# A nanobody against Muscle-specific 20

The target was Muscle-specific 20, from Malacalcyonacea.

Target sequence: MAVENAEWEQTAREWIETVGGFKLGSDSLQHELKNGIALCNFINALQPGSVQKVSKLPGPFNQMENIKAFLDAVEKYGLAKEDTFVTVDLFEGRNMKQVIRTIYAIGRKAQEKNAPYPPLGPRESKENRRDFTKEQLEAGKHVVAMRF

Starting nanobody, numbered sequentially along the chain: QVQLVESGGGLVQAGGSLRLSCAASGRTSSIKIVGWFRQAPGKEREFVAAIDLPSDSTYYADSVKGRFTISRDNAKNTVYLQMNSLKPEDTAVYYCAAKISLLGPLTDPKRYDYWGQGTQVTVSS

Here is the predicted structure of the unmutated complex.
Amino acid sequence: MAVENAEWEQTAREWIETVGGFKLGSDSLQHELKNGIALCNFINALQPGSVQKVSKLPGPFNQMENIKAFLDAVEKYGLAKEDTFVTVDLFEGRNMKQVIRTIYAIGRKAQEKNAPYPPLGPRESKENRRDFTKEQLEAGKHVVAMRF
Amino acid sequence: QVQLVESGGGLVQAGGSLRLSCAASGRTSSIKIVGWFRQAPGKEREFVAAIDLPSDSTYYADSVKGRFTISRDNAKNTVYLQMNSLKPEDTAVYYCAAKISLLGPLTDPKRYDYWGQGTQVTVSS
């Protein structure tokens, strides 16, 4: 249970790092994403110009505005509202499951758009993955595609 | 620590086919992505194709999709580029490259850590 959720979260963390071209710190995913900066840089790597202004100033207002800018960019990238989260889900940690689901949905959309990044999915042997949740397994299956 | 050697280049008529090989040796277990790039005289090195080794997902530049196929043989530590329906504009030196880190786009040559010497492909009209 906790190990499966940690692997699901770690897979999303690593994909954000891969796409954004940066490393997140060692804190929880909620803490590392809370200020919205990494997410904005991540979506800008997928679609340049998606977020014009990313604030590095401390304080809840600036951080929540970054998250809102990210969410707006994700809708323009092509996600339906049902696949996205609301600011407090991340900023207050109220629903990190939905935050992670949003990252996986972005991964599926990136695959449809043939983004130049490895697919979102587990990097460990399949024999060590018998405890995957249905959502994690579905996300992994959606990122493998060939392009002509 | 990782060595890449390309082979299979040569002269071919337009519409013909060639198969390039990229043999890897050394610390090959560290390689995450293998890419093919090409450079024509007076032009910048450009992305052609890549394979993500853990997932076998493949990626192609728009100019070659449908004509080129990247594949691998894990037993031989070799990646192949099958080039069909060749055109004169495919004339270039072809390089294979290995990416150790997953960070950044697989189309960016600055993100690749090891490079082969290249093999010449010439397509005559």

Every structure and outcome here was computed by a predictive model, and no binding was measured.

## CDR3 against the target's helix and adjoining loop

In the first trial, the binder's L became Y at position 103, and the design ranked far lower than the starting nanobody, our reference. This CDR3 leucine had rested against the target's E17, G21 and K23, where a helix gives way to a loop. With tyrosine, the model could not place the binder reliably. Perhaps a large, rigid ring with a polar tip was a poor match for that surface.

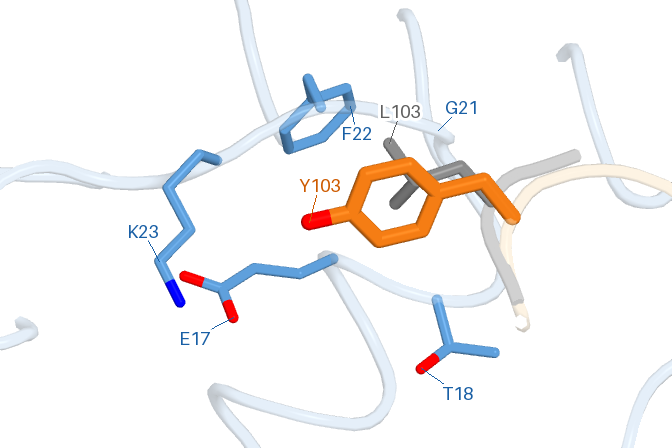
L to Y at binder position 103 beside target E17, G21 and K23, with the old side chain gray, the new one orange and the target's residues blue. Throughout, dashed lines are the polar contacts of just the one model drawn; only those that persist from model to model count as bonds in the text.

Next door, G to A at position 104 was predicted to be strongly deleterious. The glycine's backbone had formed a hydrogen bond with the backbone of target T18, and the alanine variant had no dependable pose. Alanine adds just a methyl group, so I would infer either very little room here or a backbone shape that only glycine adopts easily.

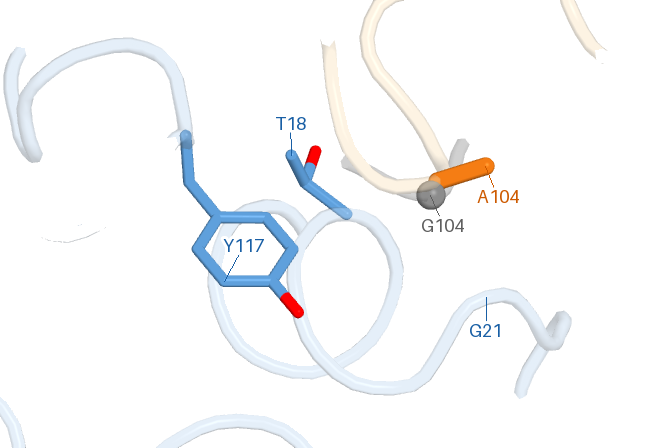
G to A at position 104, laid onto the reference pose, with target T18, G21 and Y117.

## CDR2 and CDR3 around the proline-rich loop

Trial 3 combined two CDR2 changes, D to W at position 52 and S to F at position 55, and predicted binding was weaker. The binder's D52 had made a salt bridge with target R123 and touched P118, while its S55 lay against target P119. Afterwards, W52 covered the target's P116, Y117 and P118, and F55 met P118, but the salt bridge was gone.

The pose moved too. The binder's Y59 traded its hydrogen bond to the backbone of target Y117 for one to N114, and came to lie against N114 and P116. Binder I33 and S57 left target P118 and P119, respectively. The added aromatic surface may not have repaid these losses, though we cannot divide the blame between the changes.

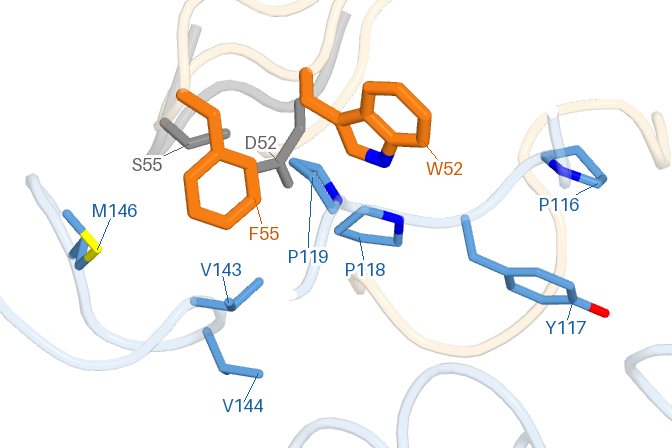
D to W at position 52 and S to F at position 55, with target residues including P116, Y117, P118 and P119.

Back in CDR3, G to P at position 104 ranked far below the reference. In place of the glycine's hydrogen bond to target T18, we had a complex too uncertain to interpret. Proline restricts the backbone and has no amide hydrogen to donate, so this fitted the idea that the position needed glycine's small size or freedom.

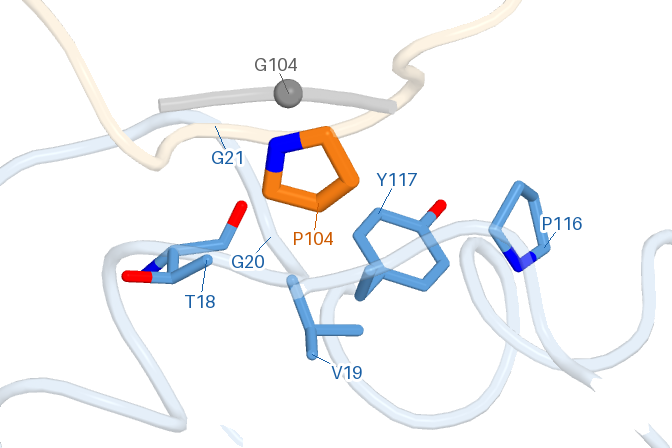
G to P at position 104, laid onto the reference pose, with target T18 through G21, P116 and Y117.

With Y to D at position 59, in CDR2, predicted binding was much weaker. The tyrosine had both leaned on target Y117 and hydrogen-bonded to its backbone, and no trustworthy pose emerged without it. Aspartate is short and charged, and probably could supply neither the reach nor the flat surface of the ring.

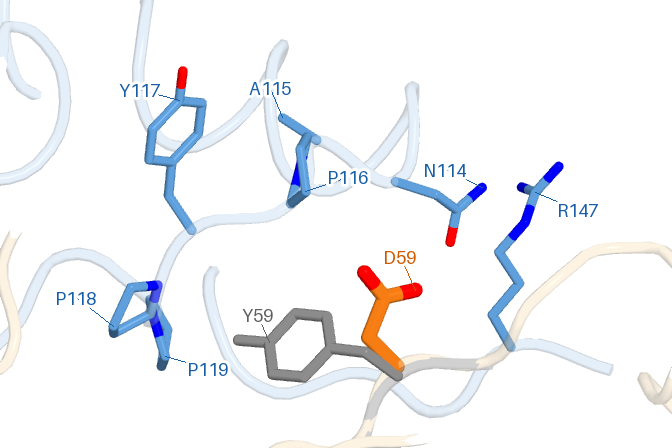
Y to D at position 59, laid onto the reference pose, with target residues including N114 through P119.

Trial 6 paired P to A at position 54 with P to L at position 105, and the result was far inferior by the score. In CDR2, P54 had only grazed target R123, whereas in CDR3, P105 had sat against target P116 and Y117. The variant's placement was uncertain. Removing prolines may have loosened the binder's loops, but the trial did not tell us which change mattered.

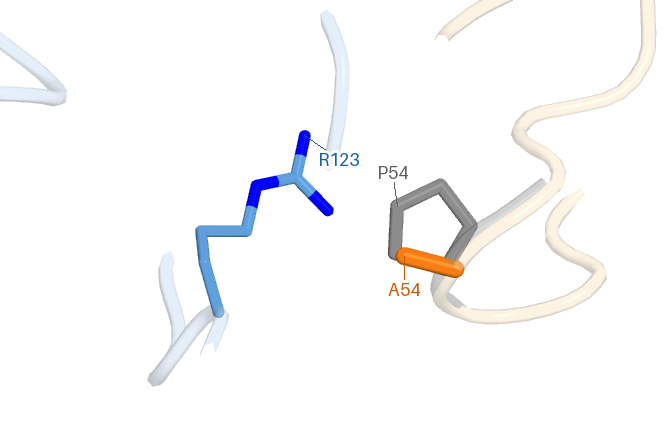
P to A at position 54, laid onto the reference pose, with target R123.

Then L to F at position 106, in CDR3, ranked higher and became the reference. Like the leucine, the phenylalanine made a backbone hydrogen bond with target P116 and nestled against P116 and Y117. As the pose adjusted, binder I33 lost target P118, binder S55 lost P119, and binder Y59 lost its hydrogen bond to Y117. Aromatic rings often pair well with proline, but these contacts did not explain the gain.

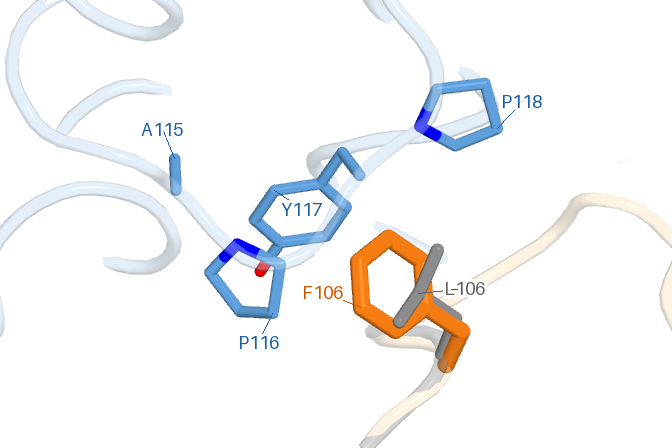
L to F at position 106, with the old binder laid onto the new pose, beside target A115 through P118.

Trial 8 brought D to G at position 56 and S to W at position 57, and together they were predicted to be beneficial. The binder's D56 had hydrogen-bonded to target S125, while the glycine made no lasting contact. At position 57, the serine had reached only target P119, but the tryptophan spread across Y117, P118 and P119.

In the shifted pose, binder Y59 hydrogen-bonded to the backbone of target N114 and settled against N114 and P116, while binder D52 came away from target P118. A broad ring over a proline-rich stretch is an appealing explanation, although the glycine may also have helped CDR2 to bend. Both CDR2 changes were carried forward, alongside F106, in the new reference.

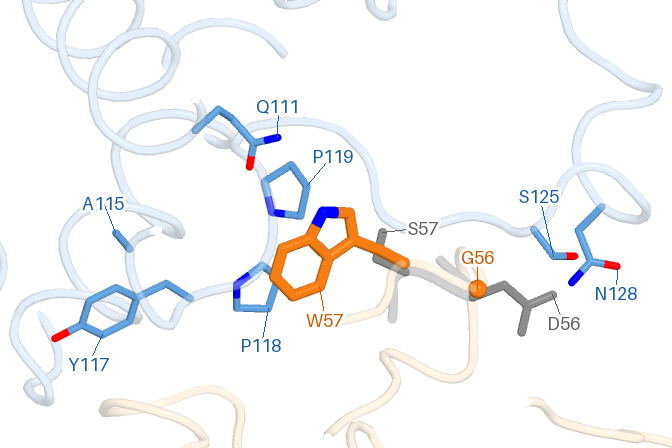
D to G at position 56 and S to W at position 57, with target residues including Y117, P118, P119 and S125.

## The rim of the interface and the salt bridge

R to H at position 111, in CDR3, was inferior to that reference by the score. The arginine had merely brushed target G21, and the histidine had no persistent contact with the target. So small a difference did not really account for the result. The arginine's charge, or some role in supporting its own loop, may have mattered.

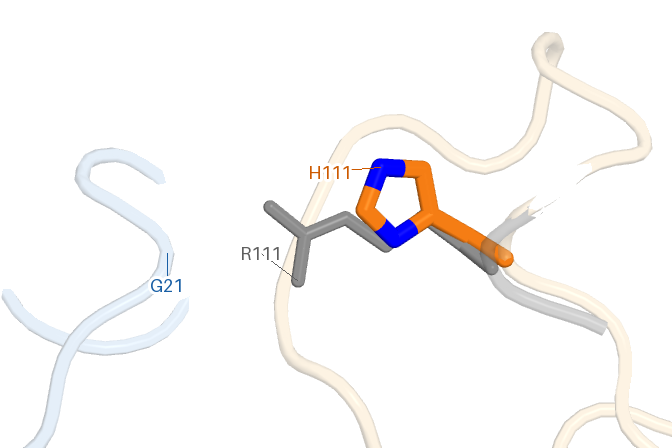
R to H at binder position 111, with target G21.

Trial 10 made D to W at position 52 on its own, and predicted binding fell far below that of the reference. The aspartate had paired with target R123, and with tryptophan the model found no convincing arrangement. Both designs with W52 had now ranked lower, which suggested that a small, negatively charged partner for the arginine was worth more than aromatic bulk.

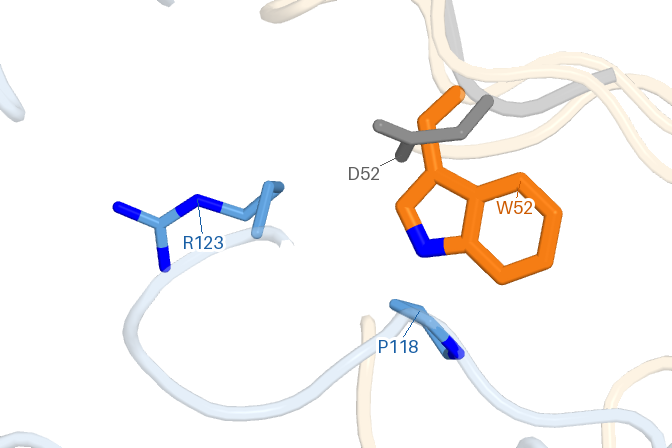
D to W at position 52, with target P118 and R123.

## The contacts around the target's P116

P to V at position 105 ranked much lower. Valine still met the target's P116 and Y117, as proline had, and the losses appeared further along CDR3. The binder's F106 lost its backbone hydrogen bond to target P116, and its T107 no longer touched that residue. I would infer that the proline ring held the loop in a shape that positioned its neighbours, which would also fit the earlier variant containing L105.

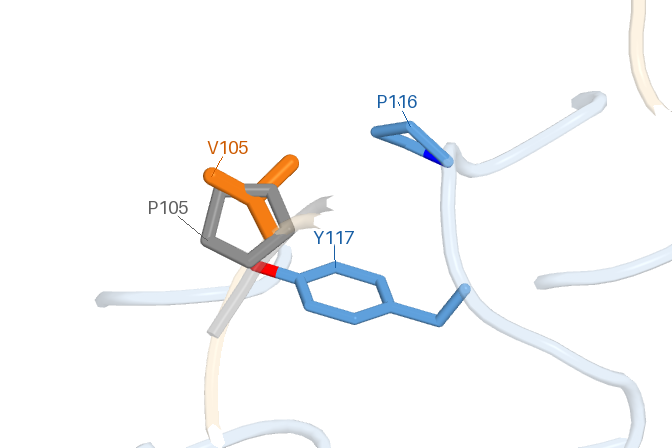
P to V at position 105, with the old binder laid onto the new pose, beside target P116 and Y117.

The change of T to L at position 107 was also predicted to be highly deleterious. Either side chain touched target P116, but with leucine the pose shifted, binder P105 came off P116, and binder F106 lost its backbone hydrogen bond there. The longer side chain may have nudged CDR3 out of alignment. Notice that, again, the changed residue kept its contact while its neighbours lost theirs.

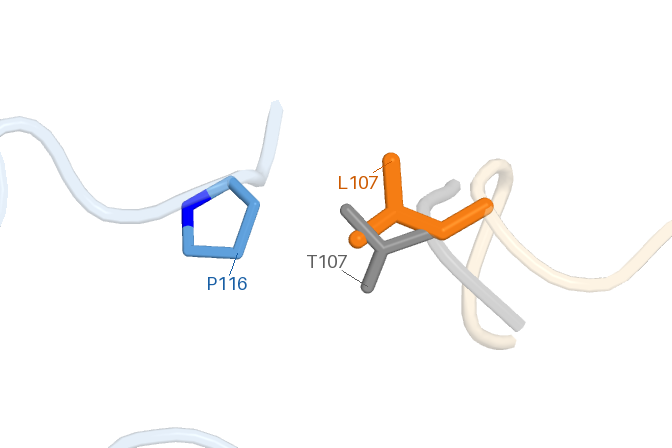
T to L at position 107, with target P116.

In CDR2, W to K at position 57 gave weaker predicted binding. Where tryptophan had spanned target Y117, P118 and P119, lysine reached only P119, much as the original serine had. The pose moved, and binder Y59 lost its hydrogen bond to target N114 and its contact with N114 and P116. Since G56 stayed in place, this supported a contribution from the tryptophan itself, probably through a broad face that a flexible, charged chain cannot offer.

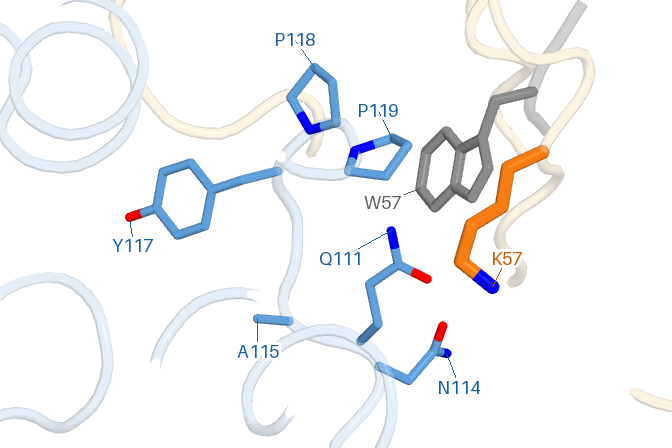
W to K at position 57, with target residues including N114, Y117, P118 and P119.

Trial 14 made F to L at position 106, restoring the original residue. It was superior by the score and became the reference. Both side chains lay against target P116, Y117 and P118, and the backbone hydrogen bond to P116 remained. Elsewhere, binder Y59 gained target A115, while binder T107 let go of P116.

Phenylalanine had ranked higher before G56 and W57 arrived, and leucine ranked higher afterwards. The preference therefore seemed to depend on CDR2, perhaps because both loops shared the same stretch of the target.

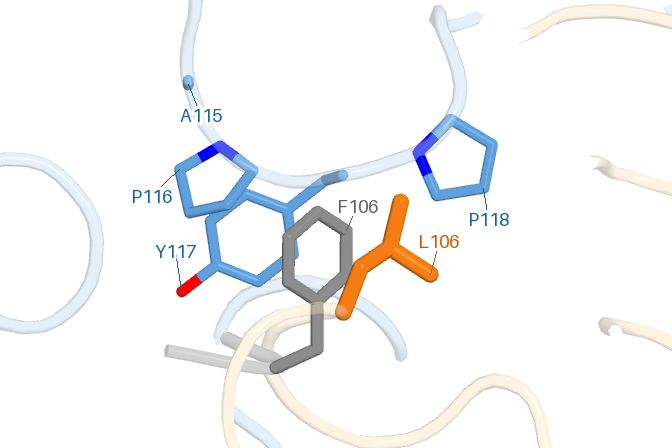
F to L at position 106, with target A115 through P118.

## CDR3 beside the target's T18

With G to D at position 104, the design ranked far lower. The backbone hydrogen bond to target T18 survived, but the pose shifted and binder L103 lost target K23. That bond alone was evidently not enough. Alanine, proline and aspartate had all fared poorly here, consistent with a turn that suited having no side chain.

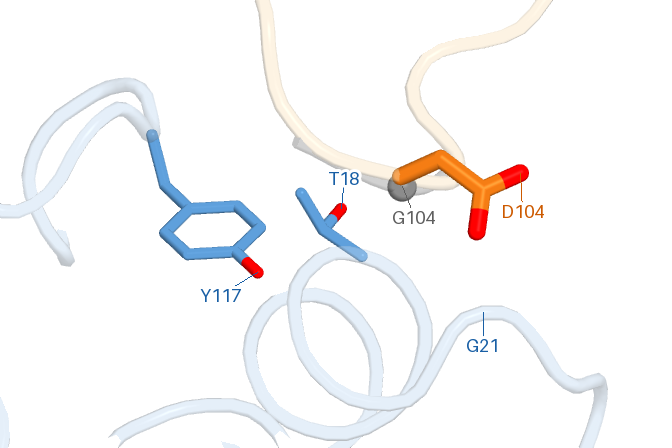
G to D at position 104, with target T18, G21 and Y117.

L to G at position 103 made predicted binding much weaker. The leucine's contacts with target E17, G21 and K23 disappeared, and in the altered pose G103 took over the backbone hydrogen bond to T18 from the binder's G104. Binder L102 swung from target R123 to K23, and binder L106 left target Y117, although binder D52 regained P118. Taken with the tyrosine result, this suggested that a medium-sized hydrophobic side chain kept CDR3 properly seated.

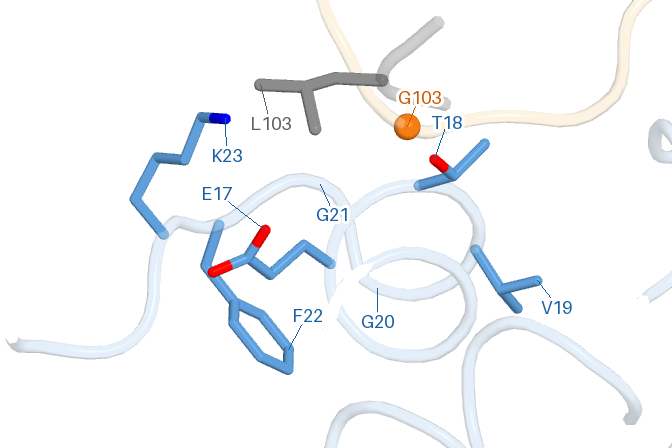
L to G at position 103, with target E17 through K23.

## What the predictions favor

The best design overall came from trial 14. It ranked far higher than the start, had a confidently predicted interface, and differed only by D to G at position 56 and S to W at position 57.

Its sequence was: QVQLVESGGGLVQAGGSLRLSCAASGRTSSIKIVGWFRQAPGKEREFVAAIDLPSGWTYYADSVKGRFTISRDNAKNTVYLQMNSLKPEDTAVYYCAAKISLLGPLTDPKRYDYWGQGTQVTVSS

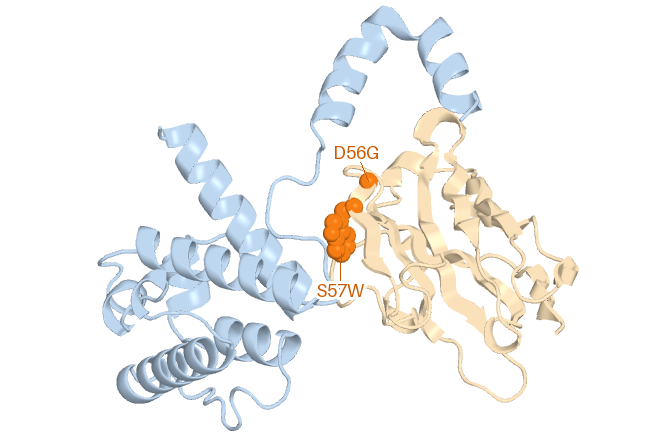
The whole final complex, with the target pale blue, the binder pale orange and the side chains that differ from the start as orange spheres.

So what did this target want from a binder? Along its loop from N114 to P119, the predictions favored aromatic side chains in CDR2: W57 over target Y117 through P119, and Y59 along N114 through P116, hydrogen-bonded to the N114 backbone. At the target's R123, they favored the acidic D52, with binder P54, S55 and L102 also in contact and S55 adding a backbone hydrogen bond.

In CDR3, they favored shape and backbone placement. That meant a medium-sized hydrophobe, L103, against target E17, G21 and K23, the side-chain-free G104 at T18, and a rigid P105 against P116 and Y117. Position 106 offered a backbone hydrogen bond to target P116 and a hydrophobic side chain, with leucine preferred once G56 and W57 were present. The binder's T107 and R111 were better kept than replaced by leucine and histidine, respectively.

The predictions argued against tryptophan at binder position 52, lysine at 57, aspartate at 59, a ring or a glycine at 103, and every replacement tried at 104 and 105. Above all, they favored covering the target's proline-rich loop while preserving the salt bridge and the shape of CDR3.